# A nanobody against a surface-adhesin protein E-like domain

The starting design was a nanobody (VHH) modelled against the surface-adhesin protein E-like domain-containing protein of a Candidatus Manganitrophaceae bacterium.

Target sequence: MYTKIILGLFSLFLLMPAQGHANESNWLLFGEEKLFDHYYDENNFIRNEENVIGVWIKVVPKTQEAIDSLLESRRLRAFQMDGYKDYQFTVSAIEIDCTNKTRAMMESRDYGKLGRVLDKVGAVTRNPRPINPNDHPYAFYLKILCKKHPK

Starting nanobody: QVQLAESGGGLVQAGGSLRLSCAASGRTSSLFYMGWFRQAPGKERDFVAGIRLDVGNTYYADSVKGRFTITRDNYKNTLYLQMDSLKPEDTAVYYCKGEDDFDVFGPPYEVWGQGTLVTVSS

Predicted structure:
Amino acid sequence: MYTKIILGLFSLFLLMPAQGHANESNWLLFGEEKLFDHYYDENNFIRNEENVIGVWIKVVPKTQEAIDSLLESRRLRAFQMDGYKDYQFTVSAIEIDCTNKTRAMMESRDYGKLGRVLDKVGAVTRNPRPINPNDHPYAFYLKILCKKHPK
Amino acid sequence: QVQLAESGGGLVQAGGSLRLSCAASGRTSSLFYMGWFRQAPGKERDFVAGIRLDVGNTYYADSVKGRFTITRDNYKNTLYLQMDSLKPEDTAVYYCKGEDDFDVFGPPYEVWGQGTLVTVSS
Repeated sequence: MYTKIILGLFSLFLLMPAQGHANESNWLLFGEEKLFDHYYDENNFIRNEENVIGVWIKVVPKTQEAIDSLLESRRLRAFQMDGYKDYQFTVSAIEIDCTNKTRAMMESRDYGKLGRVLDKVGAVTRNPRPINPNDHPYAFYLKILCKKHPK
Repeated sequence: QVQLAESGGGLVQAGGSLRLSCAASGRTSSLFYMGWFRQAPGKERDFVAGIRLDVGNTYYADSVKGRFTITRDNYKNTLYLQMDSLKPEDTAVYYCKGEDDFDVFGPPYEVWGQGTLVTVSS
């Protein structure tokens, strides 16, 4: 009765945060900016019947200034800095509701050299937020990634 | 979105204790980090203590370790700072900060309270 509607939402949580990567990754470039390149993992891309996609996105800083900005933000919050001299890129698990234009960040991992995970931030609860037209980079993600599995 | 309101500041003698509160209201489930910062007259705002809400880890500036304790009551959506063994150099306006969602490649969206004054007399 009321439980069936709630279970549909929980199914997306189980698919994204529990696995890490179910298949070997294949990173495809889909966005180029002055400071960052954006890749998605085509082998771990899912879409449910409600037009919600689950995707892993890798973002690679292209300049030392982009890296230094991230490092300074961490330092100002007194987050641990172990291994961050070797920081390379960040990989995030994101759910995008292509119909209602919302996104939810499920997990973010910072990687260093040799595949070392430097830090991991996971969502306490699923927290969808609207994607507004000026909401960089999520408006761009919505526009590009929602087309990848047309119904 | 999220609003923060501090309380509990006041005048206390050196060696004394105070407990600050930061009540969070609005869309509080989006918060992944909350913290306390302080600003003494003529100085920049400095980090005091913080808590990662996703994993529960706490962080402290060296100057307050062992004296201050940060905690959160999830039911009341309230962040606390227990301040013990207070010193005159702890005198400052104390601000509560919430970080609402995280941006991988820039500062997260952040919200601040209006601040509460703590004065520690010698």

Numbering runs sequentially along each chain, not by an antibody scheme. The binder's CDR3 laid Phe102 and Phe105 on the target's strands, while its Glu99, Asp100 and Asp101 formed salt bridges with target arginines 77, 103 and 129. Binder Tyr33, Phe47, Arg52 and Tyr59 gathered around target Arg77, Ala78 and Phe79.

All structures and effects on binding here were computed from a model's assessment of the interface, not measured.

## The target's strands

The first step changed binder aspartate 54 to tryptophan and tyrosine 109 to arginine. Asp54, in CDR2, had only grazed target residues 120 to 122, and Tyr109, in CDR3, target Arg103 and Asp135. The variant was a poorer predicted binder. The model could not place it reliably, so no contacts explained why.

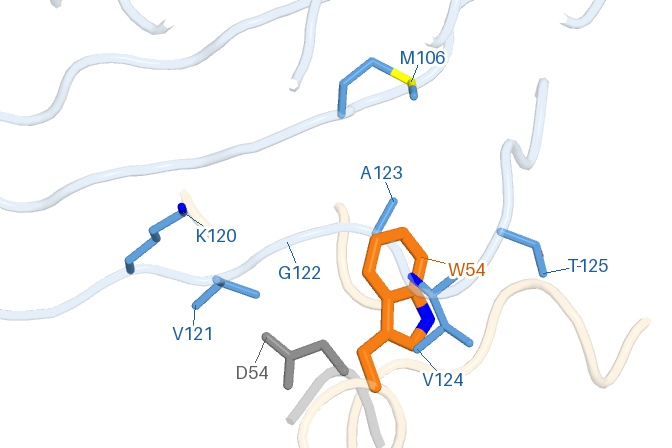
Aspartate 54 to tryptophan, overlaid on the earlier pose near target Lys120, Val121 and Gly122, with the old side chain gray, the new orange and the target blue. Dashes in these pictures mark polar contacts in a single prediction; the text counts only contacts that most of the models share.

Next came serine 29 to histidine in CDR1, with lysine 97 to tryptophan and phenylalanine 102 to histidine in CDR3. Ser29 had brushed target Thr125, Lys97 had no lasting partner, and Phe102 had rested on target Met105, Ser108 and Val121. The set was computed to be unfavorable, and no dependable pose emerged. Histidine may have been too polar for that largely hydrophobic patch.

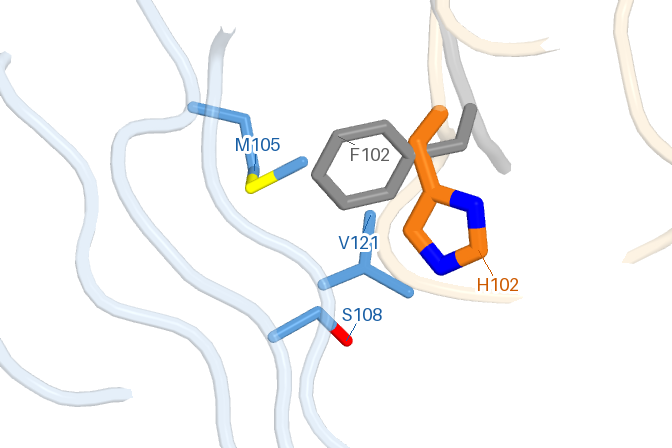
Phenylalanine 102 to histidine beside target Met105, Ser108 and Val121.

Another step paired aspartate 101 to asparagine with phenylalanine 102 to tryptophan. Asp101 had bridged target Arg103 and Arg129, next to Phe102 on its strand patch. This variant was more likely to bind, by the model, and became the working design. Asn101 kept only faint contacts, while Trp102 reached from target Met105 and Val121 to Ser73, Arg77 and Phe79. The larger ring plausibly outweighed the lost salt bridges, though neither substitution was tested alone.

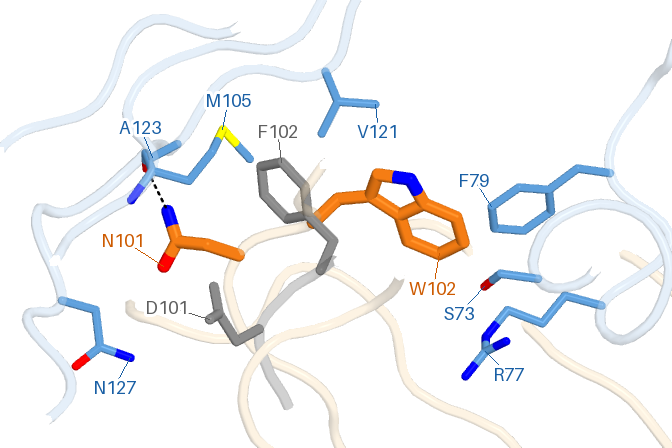
Phenylalanine 102 to tryptophan and aspartate 101 to asparagine, with target Arg77, Phe79, Met105 and Val121.

## Around target Arg77 and Phe79

Tyrosine 33 to glutamine, in CDR1, was combined with tyrosine 109 to arginine. Tyr33 had lain against target Arg77 and Phe79, and Tyr109 against target Arg129. Binding was predicted to be much weaker, with no settled placement. Likely causes were lost aromatic packing and a positive charge introduced near target arginines.

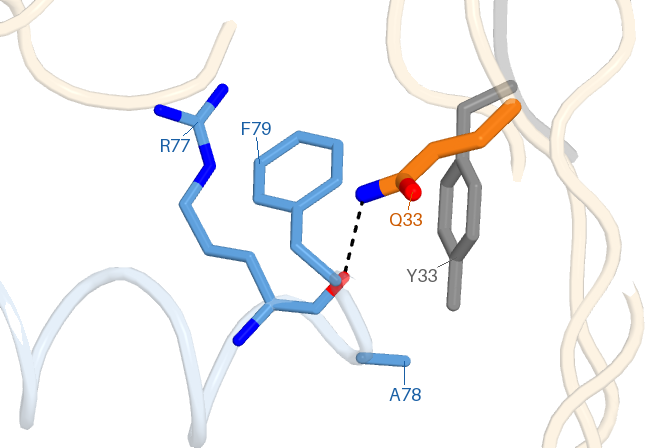
Tyrosine 33 to glutamine near target Arg77, Ala78 and Phe79.

The following step made arginine 52 to lysine, aspartate 103 to valine and tyrosine 109 to phenylalanine. Arg52, in CDR2, had touched target Phe79 and bridged Asp119. In CDR3, Asp103 had bridged target Arg103 and hydrogen-bonded to Tyr138, while Tyr109 leaned on target Arg129. The result was a far poorer predicted binder whose pose was uncertain. Lysine keeps the charge but lacks arginine's flat guanidinium group, which may have mattered.

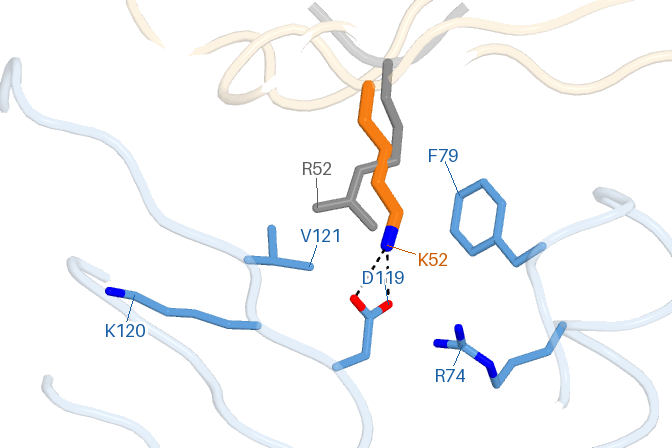
Arginine 52 to lysine near target Phe79 and Asp119.

Tyrosine 33 to valine and tryptophan 102 to tyrosine altered two binder rings that both met target Arg77 and Phe79. By the model, this variant was far less likely to bind. It gave no trustworthy pose, perhaps because shrinking both side chains left their shared patch uncovered.

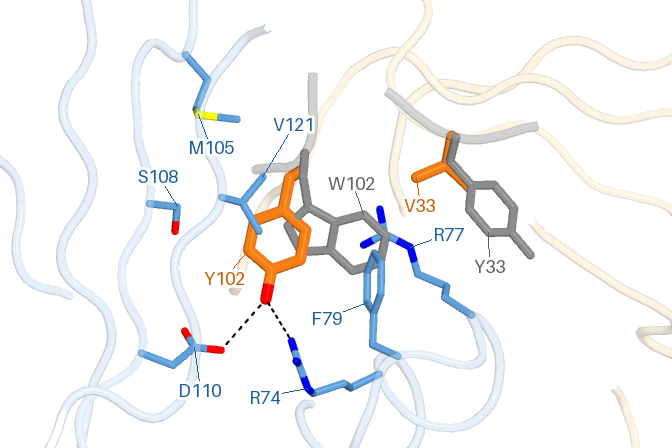
Tryptophan 102 to tyrosine and tyrosine 33 to valine, with target Arg77, Phe79 and Met105.

Within CDR3, one step changed aspartate 100 to glutamate, tryptophan 102 to phenylalanine and valine 104 to aspartate. Asp100 had engaged target Asn127 and Arg129, Trp102 had spanned the target's helix and strands, and Val104 had covered target Val59 and Thr90. The combination was computed to be unfavorable. Glu100 retained the Arg129 bridge, and Phe102 lay along the strands. Asp104 bridged target Arg77 but approached target Asp110, so repulsion and reduced hydrophobic surface may both have contributed.

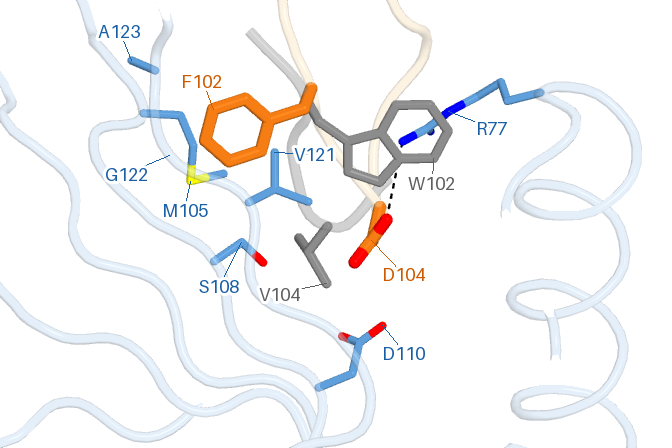
Tryptophan 102 to phenylalanine and valine 104 to aspartate, with target Arg77, Met105 and Asp110.

In CDR2, arginine 52 to lysine was tried with tyrosine 59 to lysine. Both old residues had contacted target Phe79, with Arg52 also bridging target Asp119 and Tyr59 touching target Ala78. The variant was predicted to bind much more weakly and could not be positioned with confidence. Flexible lysines probably made poor replacements for flat groups beside the target's ring.

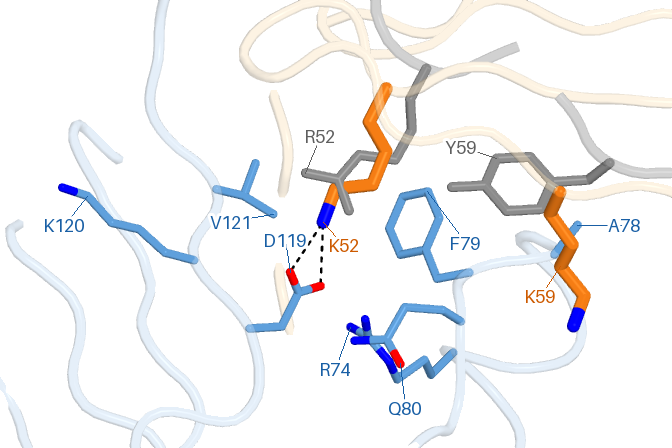
Arginine 52 to lysine and tyrosine 59 to lysine, with target Ala78, Phe79 and Asp119.

## CDR1 and its neighbors

A further step introduced serine 30 to tyrosine, phenylalanine 32 to tryptophan and asparagine 101 to glutamate. Ser30 had touched target Asn127 and Phe32 target Val121, while Asn101 only skimmed the surface. This was a better predicted binder and became the working design. Tyr30 covered target Thr125 and Asn127, Trp32 added target Phe79, and Glu101 restored the bridges to target Arg103 and Arg129. Binder Trp102 now lay along the strands, gaining target Met106 and Glu107. Broader packing and charge pairing could each have helped.

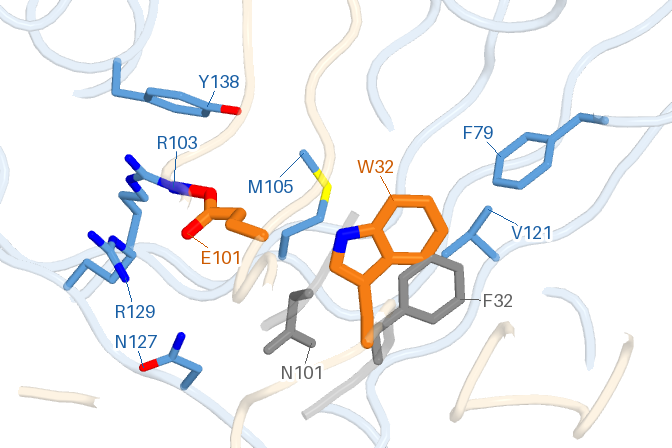
Asparagine 101 to glutamate and phenylalanine 32 to tryptophan, with target Phe79, Arg103, Val121 and Arg129.

Arginine 27 to tyrosine and tyrosine 30 to tryptophan followed. Arg27 had just reached target Asn127, where Tyr30 lay across it and Thr125. The pair made binding less likely, by the model. Tyr27 found no stable partner and Trp30 kept only Asn127, suggesting that extra bulk did not improve the fit to this target loop.

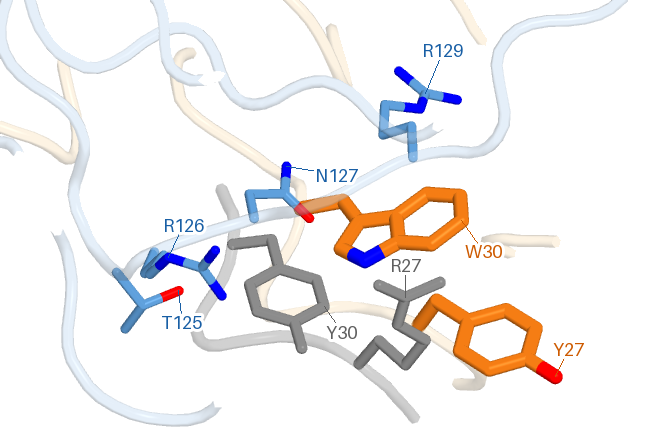
Tyrosine 30 to tryptophan and arginine 27 to tyrosine near target Thr125 and Asn127.

The next step combined arginine 27 to lysine, tyrosine 33 to arginine and arginine 52 to leucine. Arg27 had grazed target Asn127, Tyr33 had met target Arg77 and Phe79, and Arg52 had held target Phe79, Asp119 and the Lys120 backbone. The set was computed to be strongly unfavorable. The pose shifted, with Arg33 taking over the Asp119 bridge but sitting near target Arg74, while Lys27 and Leu52 made little contact. Framework Phe47 lost target Arg77 and Ala78. Moving the positive charge apparently could not preserve the surrounding packing.

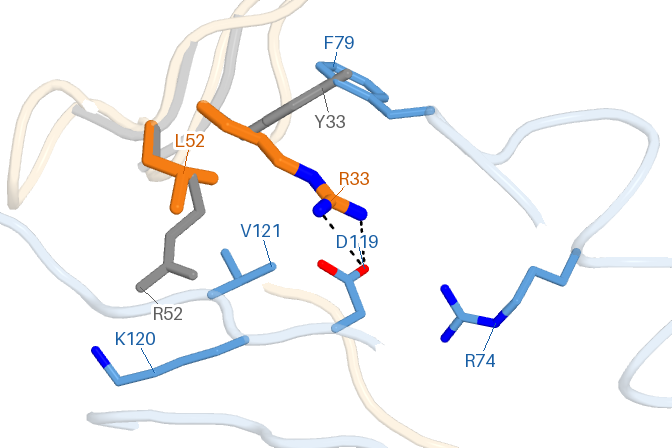
Tyrosine 33 to arginine and arginine 52 to leucine near target Arg74, Phe79 and Asp119, with the old binder overlaid on the new pose.

## CDR3 and the flanking loops

Phenylalanine 105 to proline came with tyrosine 109 to threonine. Phe105 had nestled among target Phe36, His38, Val59 and Pro137, while Tyr109 lightly touched target Arg129. The variant was a much poorer predicted binder. Pro105 kept the same neighbors, Thr109 had no steady partner, and binder contacts around target Thr125 and Asn127 rearranged. The contacts hardly explained so large a drop, though proline may have strained CDR3.

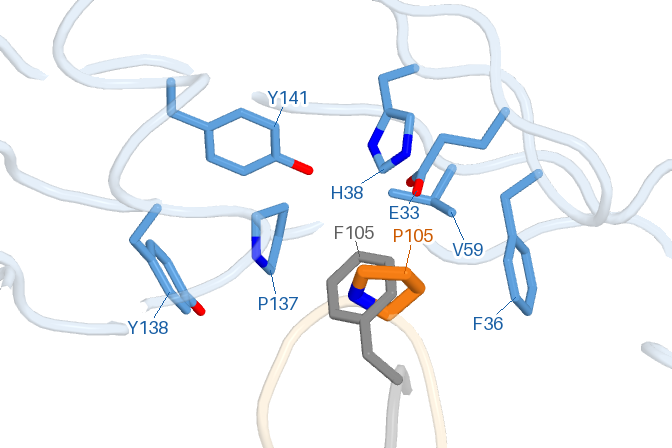
Phenylalanine 105 to proline among target Phe36, His38, Val59 and Pro137.

Then came tyrosine 30 to glutamine, tryptophan 102 to valine and valine 104 to tyrosine. Tyr30 had covered target Thr125 and Asn127, and Val104 target Val59 and Thr90. Trp102 had spanned target residues 105 to 108 and 121 to 123, hydrogen-bonding to Ser108. Weaker binding was predicted. Gln30 hydrogen-bonded to target Asn127 and Tyr104 to target Asp110, but Val102 reached only target Val121. The new bonds probably could not repay the lost packing.

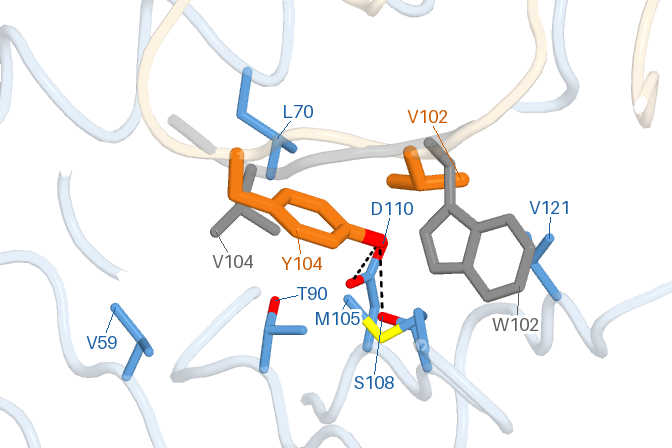
Tryptophan 102 to valine and valine 104 to tyrosine, with target Thr90, Met105, Asp110 and Val121.

Aspartate 54 to tyrosine, aspartate 100 to tryptophan and tryptophan 102 to threonine were made together. Asp54 had hydrogen-bonded to the target's Gly122 backbone, Asp100 had bridged target Arg129, and Trp102 had covered the strands. The model rated this variant far less likely to bind and found no convincing pose. Losing polar anchors along with the large ring was a plausible cause.

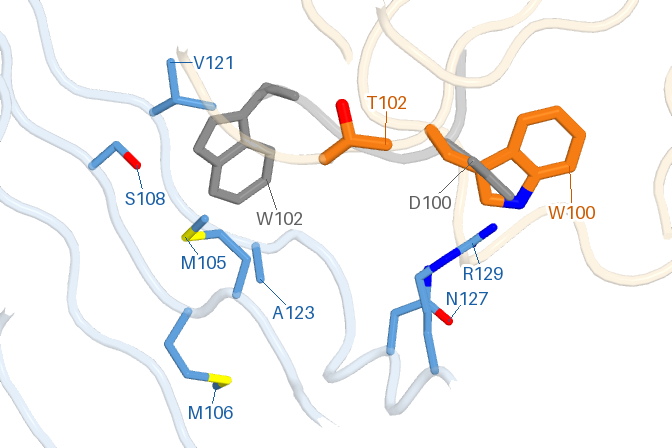
Tryptophan 102 to threonine and aspartate 100 to tryptophan, overlaid on the earlier pose near target Met105, Val121 and Arg129.

Serine 29 to aspartate was paired with aspartate 103 to glycine. Ser29 had made a backbone hydrogen bond to target Thr125, and Asp103 by now only brushed target Tyr138. The variant was predicted to bind more tightly, and both substitutions were kept. Asp29 preserved the backbone bond, and Gly103 had no steady partner. However, binder Phe105 gained target Tyr138 and Tyr141, and Glu101 gained target Met105. Glycine may have let CDR3 settle closer, although its effect was not isolated.

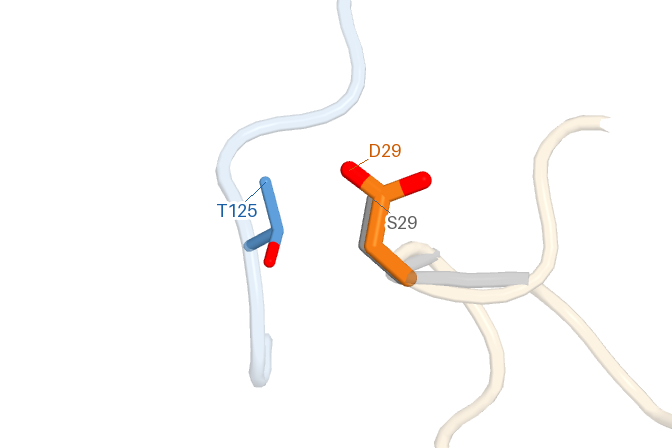
Serine 29 to aspartate beside target Thr125.

## The whole interface

That working design was the best overall, a far better predicted binder than the start, with a confidently modelled interface. It carried Asp29, Tyr30, Trp32, Glu101, Trp102 and Gly103.

Final nanobody: QVQLAESGGGLVQAGGSLRLSCAASGRTDYLWYMGWFRQAPGKERDFVAGIRLDVGNTYYADSVKGRFTITRDNYKNTLYLQMDSLKPEDTAVYYCKGEDEWGVFGPPYEVWGQGTLVTVSS

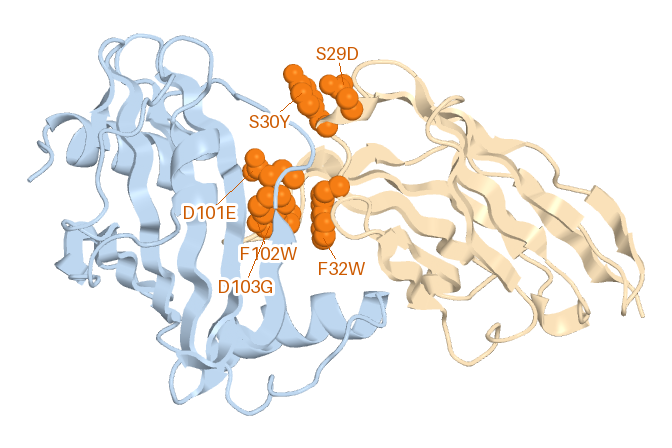
The final complex, with the target pale blue, the binder pale orange and side chains that differ from the start as orange spheres.

The predictions favored broad aromatic packing: binder Trp102 across the target's strands, Phe105 near target Pro137 and Tyr138, Tyr30 on the target's Thr125 loop, and Trp32, Tyr33 and Tyr59 around target Phe79. They also favored acids at binder positions 99 to 101 facing the target's arginines, Arg52 facing target Asp119, and a compact Gly103 and Val104.

Combinations that shrank binder residue 102, replaced Tyr33, Arg52 or Tyr109, put an acid at 104 or put proline at 105 were all predicted to bind more weakly. Because substitutions always came in groups, these are patterns to avoid rather than verdicts on single residues.